The surface covered by the binder ran along an exposed strand of the target, a MobA-like NTP transferase domain-containing protein from Actinomycetes, and spread onto a neighboring helix and loops. All structures and outcomes here came from computer prediction, with nothing measured in the laboratory.

Target sequence: MPLPPLDLGAIILAGGTAARMGGVDKASIELHGRTLLTHTLDAVIDAGEVVVLGDWVATDRPVTFTREDPHHGGPVAGLLTGLDAFARSPRLVVVLAVDMPNVSMASLARLRAAVAERDGAVLCDLSGRRQLAMVLRADRLRAVRPAYGEEHGMPLHRLLDGLDLVDVPALGAEARDIDSWADLRDLAGPD

The starting 87-residue minibinder: QSEPFYIENYGRFNIEYDPETKNFKLEYEIRRNRDDDDRRRRRLTVSFTSPESLIAWLRLRALAADEEEREEYLRVIRELEERYRRR

Folding the sequences together gives this model.
């Protein structure tokens, strides 16, 4: 008997350091008493499998941790490493960075609905710039997959150019990312 | 808190219990590519909050594995079922 298909999987790109924040691990930065990784995991609570590209931490549900292959290969390498790590091939895959903690389950529901008959949906900021917050058809992503090794240093837009994507405008602060202590201060607000 | 509980290394599988977080930590390897001639493997780490969820996850991976790897998963599953079936 074949495995039942997985409807939704999630790939979280948690690797990298915040150079403008003293080189700290972005995933471990806290906002409102919770790490950026925790905020991101909450957004994908309805995903059947979650793969994090980053350093392992204990979680209160099964979450797979691994490192991008090739090492230091960039976001395309991380994304493809995550795709390969699923036990069941998902129909749809969420791809998120950890630095946009205001991307929520509701944000992802809008992206999922926007996919319709396309290959995926990508969150865009007010200037129309695509963000690392998207929902993609896994079969289409596999179809445009570069040969192993070619993903190293590949800009994300080169991978996405092969997909028929709908741009979804961000609501509120969804596209606001954390790259500096000032960004963190702005998003934390008064307490 | 109770002392650390370490479930053992089963070939390419390492299983560890952390009483502080109450998580099982599983480290194991999968093939990078079924067609890769050097058969390089990728290390995965997963946490579980119960032995039942760990076993269920291993069964899922076993169903997706080729025959060679499937027997490795089934061996680990049998060891875990023996350990956690006895109360």
């Amino acid at each position: 008997m074949p495995l039942p298909p997985l409807d939704l999987g999630a790939i979280i790109l948690a690797g990298g350091t915040a150079a403008r924040m003293g080189g700290v691990d972005k995933a471990s930065i806290e906002l409102h008493g919770r790490t950026l990784l925790t905020h991101t995991l909450d957004a994908v609570i309805d995903a059947g499998e979650v793969v994090v590209l980053g350093d392992w931490v204990a979680t209160d549900r099964p979450v797979t941790f691994t490192r991008e292959d090739p090492h230091h290969g960039g976001p395309v390498a991380g994304l493809l490493t995550g795709l390969d790590a699923f036990a069941r091939s998902p129909r749809l895959v969420v791809v998120l960075a950890v630095d946009m903690p205001n991307v929520s389950m509701a944000s992802l529901a809008r992206l999922r609905a926007a996919v319709a008959e396309r290959d995926g949906a990508v969150l865009c900021d007010l200037s129309g710039r695509r963000q690392l917050a998207m929902v993609l058809r896994a079969d289409r992503l596999r179809a445009v997959r570069p040969a192993y090794g070619e993903e190293h240093g590949m800009p994300l837009h080169r991978l996405l150019d092969g997909l028929d994507l709908v741009d979804v405008p961000a609501l509120g602060a969804e596209a606001r990312d954390i790259d500096s202590w000032a960004d963190l201060r702005d998003l934390a607000g008064p307490d | 808190q109770s002392e650390p509980f370490y479930i053992e290394n089963y070939g390419r599988f390492n299983i560890e219990y952390d009483p502080e977080t109450k998580n099982f930590k599983l480290e194991y390897e999968i093939r990078r590519n079924r067609d890769d001639d050097d058969r390089r493997r990728r290390r995965l780490t997963v946490s579980f909050t119960s032995p039942e969820s760990l076993i269920a996850w291993l069964r899922l991976r076993a169903l997706a594995a080729d025959e060679e790897e499937r027997e490795e998963y089934l061996r680990v599953i049998r060891e875990l079922e023996e350990r956690y079936r006895r109360r």

The starting design was the first baseline. Its fourth strand paired with target F65 and T66 through backbone hydrogen bonds, while binder L44, V46 and F48 packed along the stretch from target P62 to T66. Binder R32 and R42 formed salt bridges with target D69, and R42 also reached target D84.

Round 1 tried N23K+N33P+T45E, and the modelled interface deteriorated sharply. Binder E45 formed a salt bridge with target R67, but its backbone bonded to target T66 instead of F65, suggesting that the strand pairing had slipped. Binder K23 moved from target A58 to W56, and P33 made no lasting contact.

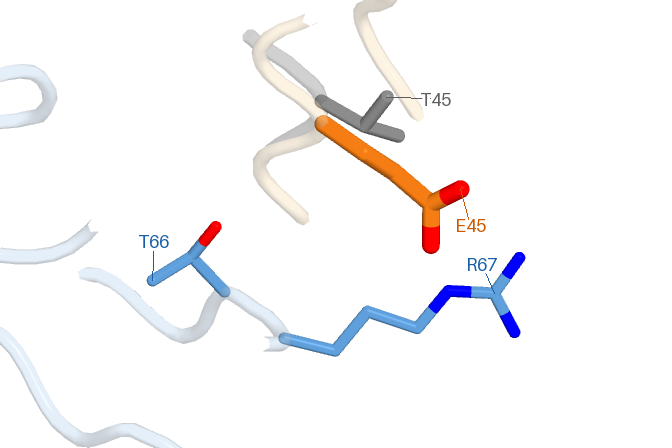
T45E near target T66 and R67, with the old binder overlaid on the new pose, the old side chain gray, the new one orange and target residues blue. The close-ups each come from a single predicted structure, whose polar contacts are dashed; a bond that most other predictions lack is treated as absent in the text.

With P19R+V46I in round 2, the modelled interface deteriorated. Binder position 19 lay away from the target. The larger I46 kept target T64 but exchanged P62 for A85, and the shifted binder lost both salt bridges to target D69.

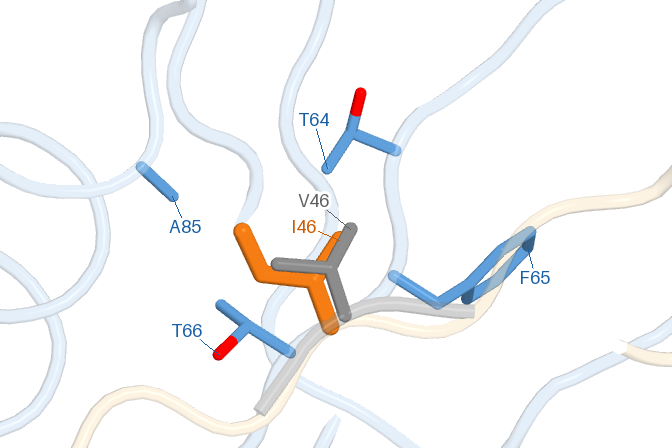
V46I with target T64, F65, T66 and A85, the old binder overlaid on the new pose.

Round 3, R32K+V46I, also made the modelled interface deteriorate. Binder K32 kept neither of arginine's links to target D69 and Y148, and I46 again traded target P62 for A85. Both isoleucine variants shifted the pose, hinting that the extra bulk fitted poorly.

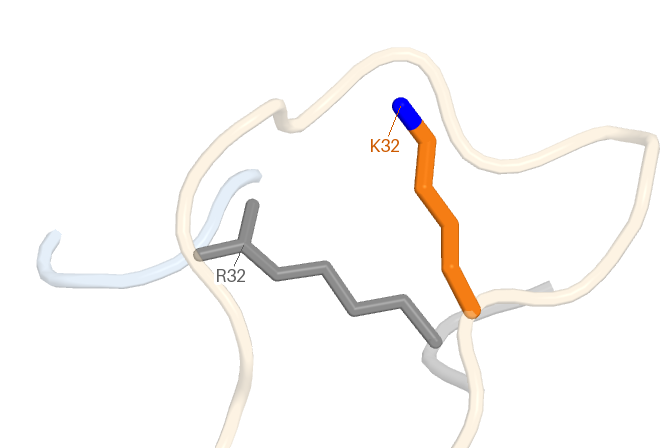
R32K, with the old binder overlaid on the new pose and no target residue close enough to draw.

R32K+R61H in round 4 brought a large deterioration of the modelled interface. Binder K32 again lacked steady contacts, while H61 still packed on target A87 but lost arginine's hydrogen bond to the backbone of target A85. Their separate costs could not be told apart.

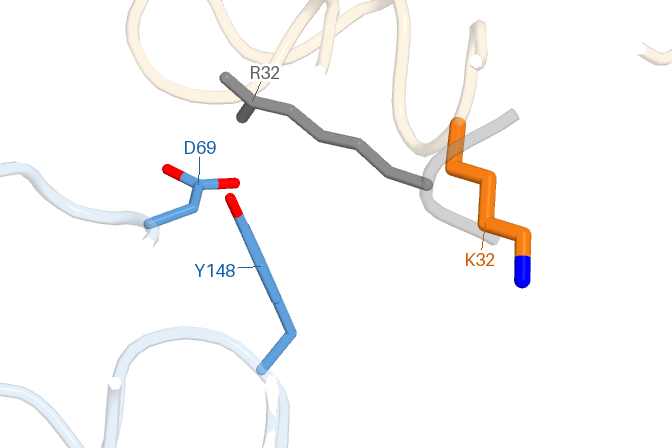
R32K with target D69 and Y148.

In round 5, I30F+L44W+T45L+R61E, the modelled interface deteriorated severely. The binder could not be placed reliably, so its new contacts were unknown. Binder L44 had sat among target T64, T66 and A85, where tryptophan may have been too large.

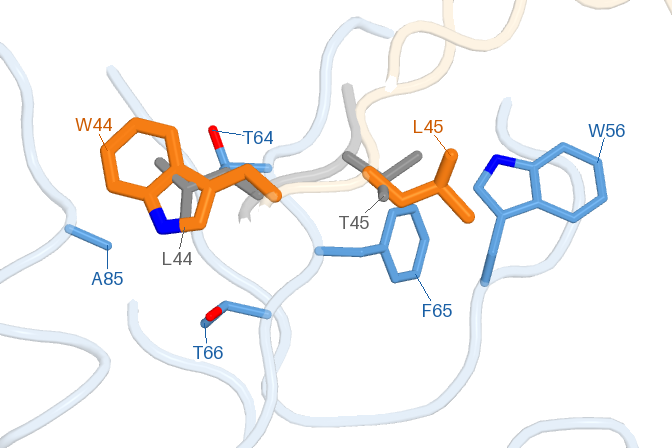
L44W and T45L with target W56, T64, F65, T66 and A85.

Round 6 tested L44W+V46K, and the modelled interface deteriorated greatly. Again no trustworthy pose emerged. Besides repeating the bulky tryptophan, this variant put a charge where binder V46 had packed against target P62 and T64, and either could have disrupted the fit.

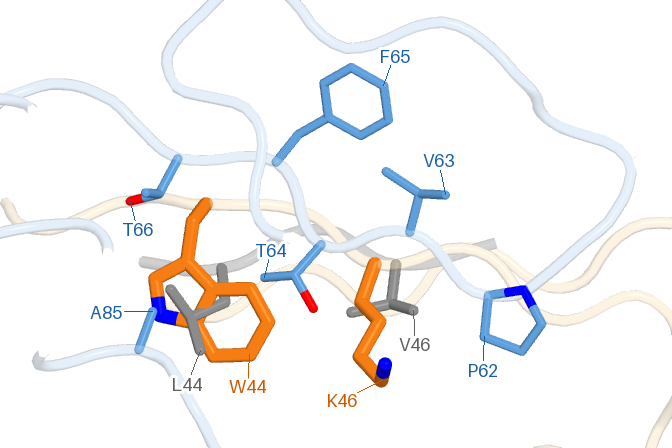
L44W and V46K, overlaid on the earlier pose, with target P62 through T66 and A85.

After N23Q+F48D in round 7, the modelled interface deteriorated. Binder Q23 added a hydrogen bond to the backbone of target T59, but D48 only grazed target P62, and binder V46 lost its packing. A small charged group was probably a poor substitute for an aromatic ring against proline.

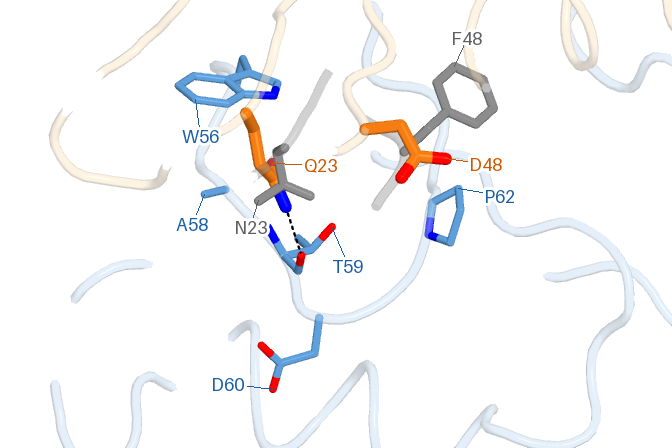
N23Q and F48D with target W56, A58, T59, D60 and P62.

Round 8 combined I30N+T45Q+S47I+R61F, and the modelled interface deteriorated steeply. The backbone pairing with target F65 passed from binder position 45 to I47, a slip of two residues. Binder N30 gained a hydrogen bond to target D84, while F61 lost arginine's contacts.

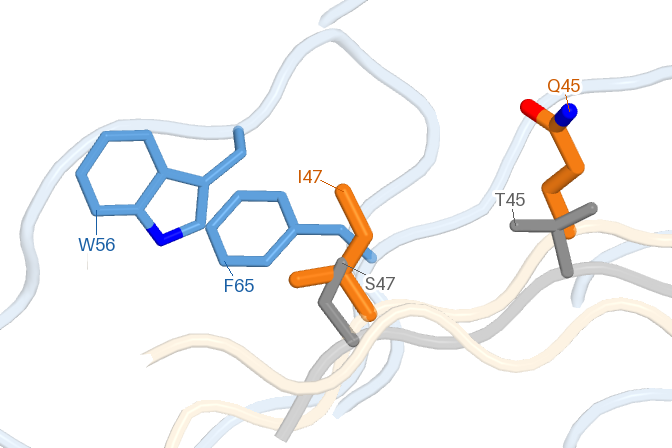
S47I and T45Q with target W56 and F65, the old binder overlaid on the new pose.

With P4N+N23K+K25R+R61H in round 9, the modelled interface improved, and this design became the baseline. Binder K23 formed a salt bridge with target D60 and a hydrogen bond to the backbone of target T59. Binder R25 stayed on target W56, H61 kept only target A87, and N4 made no steady contact. Lysine's new links were a plausible source of the gain, although it had not made them in the shifted pose of round 1.

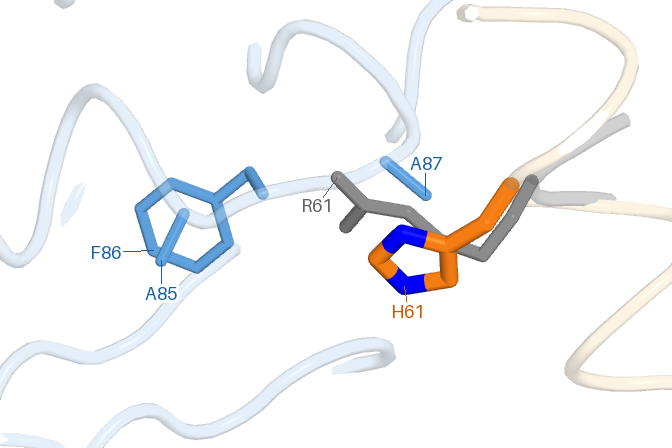
R61H with target A85, F86 and A87.

Round 10 added N33P+T45E+T49P, which improved the modelled interface, and all three were kept. Binder P49 packed across target D60, R61 and P62, where threonine had touched only D60. The pose adjusted, and binder S47 gained a backbone pairing with target V63. E45 retained target W56 and F65, while P33 had no steady contact. N33P and T45E had both appeared in round 1, so their effect seemed to depend on the accompanying residues.

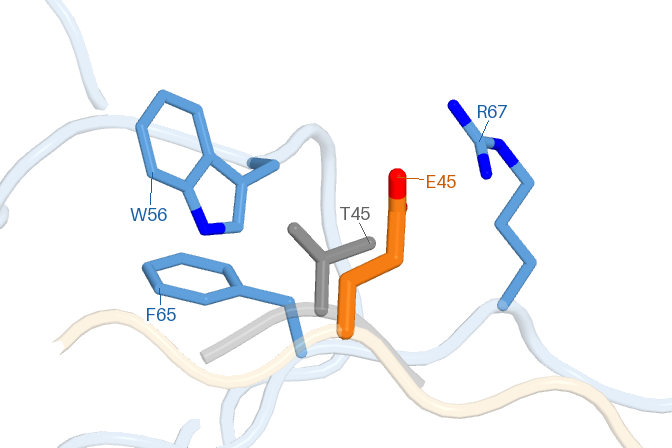
T45E with target W56, F65 and R67.

The modelled interface improved with F13V+R34D in round 11, giving a new baseline. Neither binder position steadily touched the target before or after. Binder R42 gained packing on target D69 but also approached the like-charged target R145, so the contacts did not clearly explain the gain.

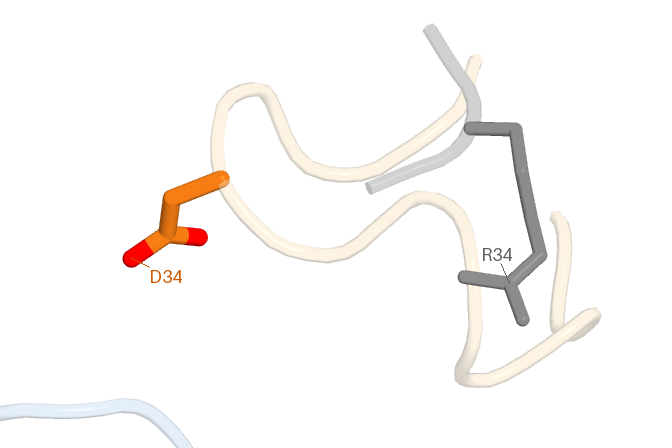
R34D, with the old binder overlaid on the new pose and no target residue close enough to draw.

Round 12, R25K+R42M+S47P+S53N, caused the modelled interface to deteriorate sharply. Binder P47 lost serine's hydrogen bonds to target T59 and V63, plausibly because proline has neither a hydroxyl nor a backbone NH. Binder M42 gave up the salt bridges to target D69 and D84, K25 only brushed target W56, and K23 lost target D60.

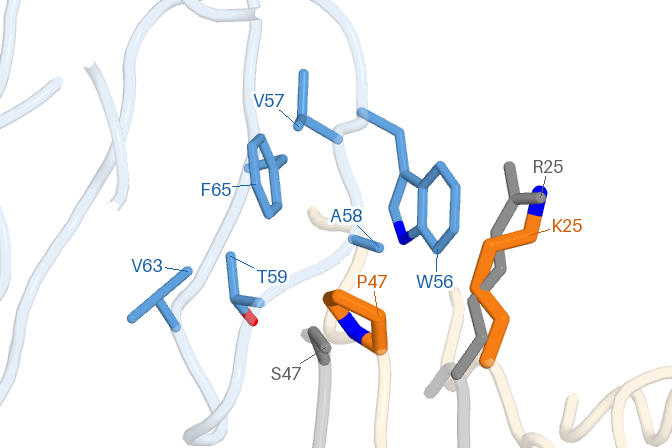
S47P and R25K with target W56 through T59, V63 and F65.

Under I30R+R32Y+S47F+P49K in round 13, the modelled interface deteriorated. Binder F47 paired with target F65 instead of V63, and K49 left the target loop around D60 for W56. New hydrogen bonds from binder R30 to the backbone of target D84 and F86 apparently did not offset the slipped strand.

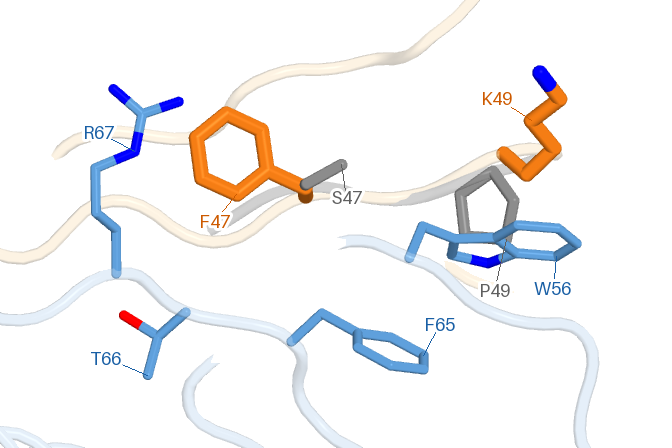
S47F and P49K with target W56, F65, T66 and R67, the old binder overlaid on the new pose.

Round 14 introduced S2D+F24Y, and the modelled interface deteriorated. Binder position 2 remained out of contact, and position 24 only skimmed target W56 with either ring. The contacts offered no explanation.

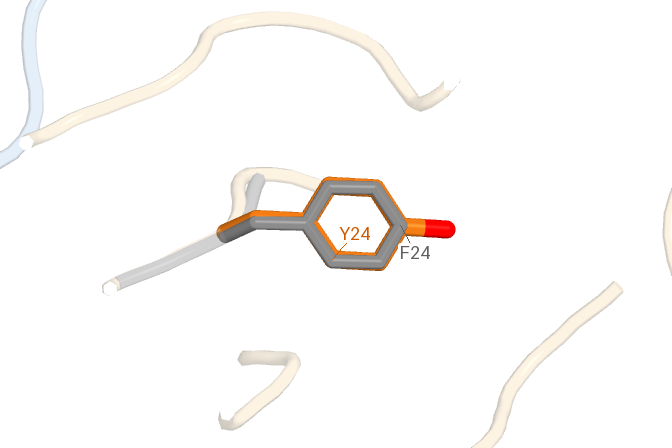
F24Y, with no target residue close enough to draw.

F24G+R25K+R32Y+R42K in round 15 likewise made the modelled interface deteriorate. Binder K42 exchanged two salt bridges for a hydrogen bond to the backbone of target R67, Y32 lost target Y148, and K23 let go of target T59 and D60. Binder K25 still packed on target W56, though the flexible G24 may have loosened that strand.

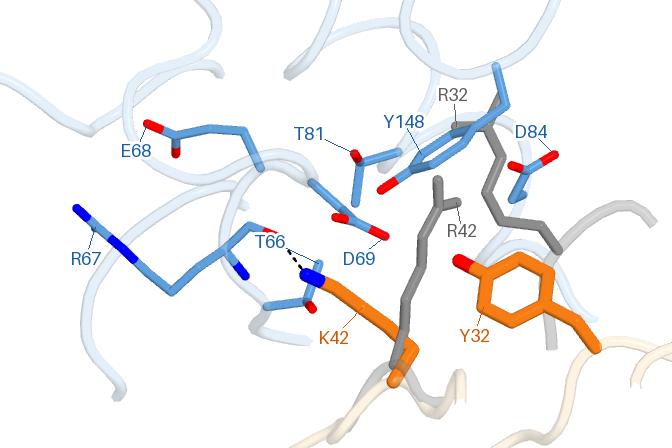
R42K and R32Y with target T66 through D69, T81, D84 and Y148.

For E45R+S53D in round 16, the deterioration of the modelled interface was large. Binder R45 reached target D69 with a salt bridge, but left target W56 and moved its backbone bond from target F65 to T66. Binder D53 made no steady contact. As in round 1, a new salt bridge came with disturbed strand pairing.

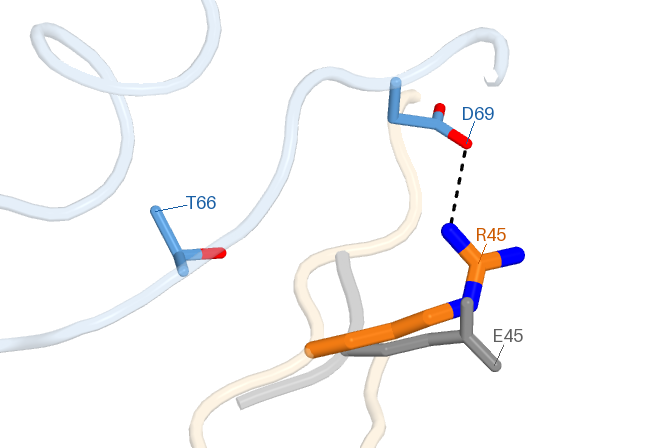
E45R with target T66 and D69, the old binder overlaid on the new pose.

Round 17 tried R42T+S53D+E68S and left the modelled interface essentially unchanged, so the baseline stayed. Binder T42 lost arginine's salt bridges, but binder I30 and R32 gained packing on target D84, perhaps compensating. Binder D53 packed on target P62, and S68 lay away from the target. That S53D was tolerated here pointed to E45R as the likelier problem in round 16.

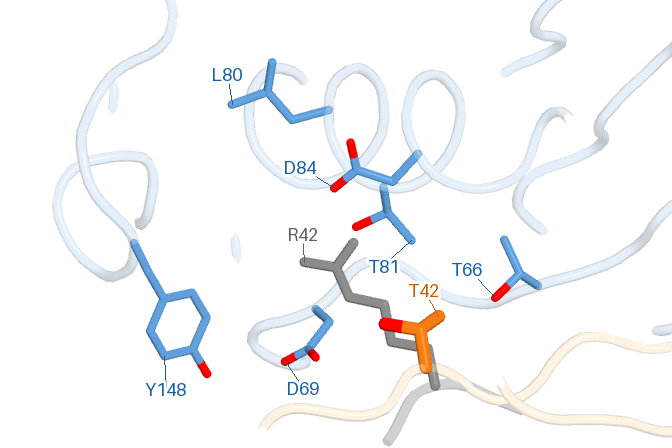
R42T with target T66, D69, L80, T81, D84 and Y148.

The best design was that of round 11, carrying P4N+F13V+N23K+K25R+N33P+R34D+T45E+T49P+R61H. Its modelled interface was predicted with confidence and had improved greatly over the start.

Its sequence: QSENFYIENYGRVNIEYDPETKKFRLEYEIRRPDDDDDRRRRRLEVSFPSPESLIAWLRLHALAADEEEREEYLRVIRELEERYRRR

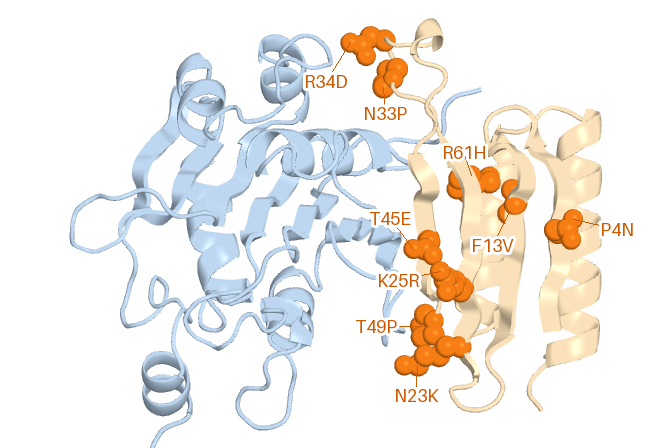
The whole final complex, with the target pale blue, the binder pale orange and side chains that differ from the start as orange spheres.

The predictions favored, above all, a binder strand held in register, with binder positions 43, 45 and 47 bonded through the backbone to target T66, F65 and V63. They favored moderately sized nonpolar side chains at binder L44 and V46 against target T64, an aromatic F48 on target P62, and a small hydrogen-bonding S47 beside target T59. Around the strand, the best model placed binder K23 and P49 at the target D60 loop, R25 and E45 on target W56, R32 on target Y148, and L60 on target L3, P4 and R88. Binder R42 suited the acidic target D69 and D84, but appeared replaceable.

The predictions disfavored variants with extra bulk at binder positions 44 and 46, charge at 46 or 48, proline or large hydrophobic residues at 47, and arginine at 45. Because the replacements always came in groups, these preferences were inferences, but new contacts did not appear to make up for pulling the strand out of register.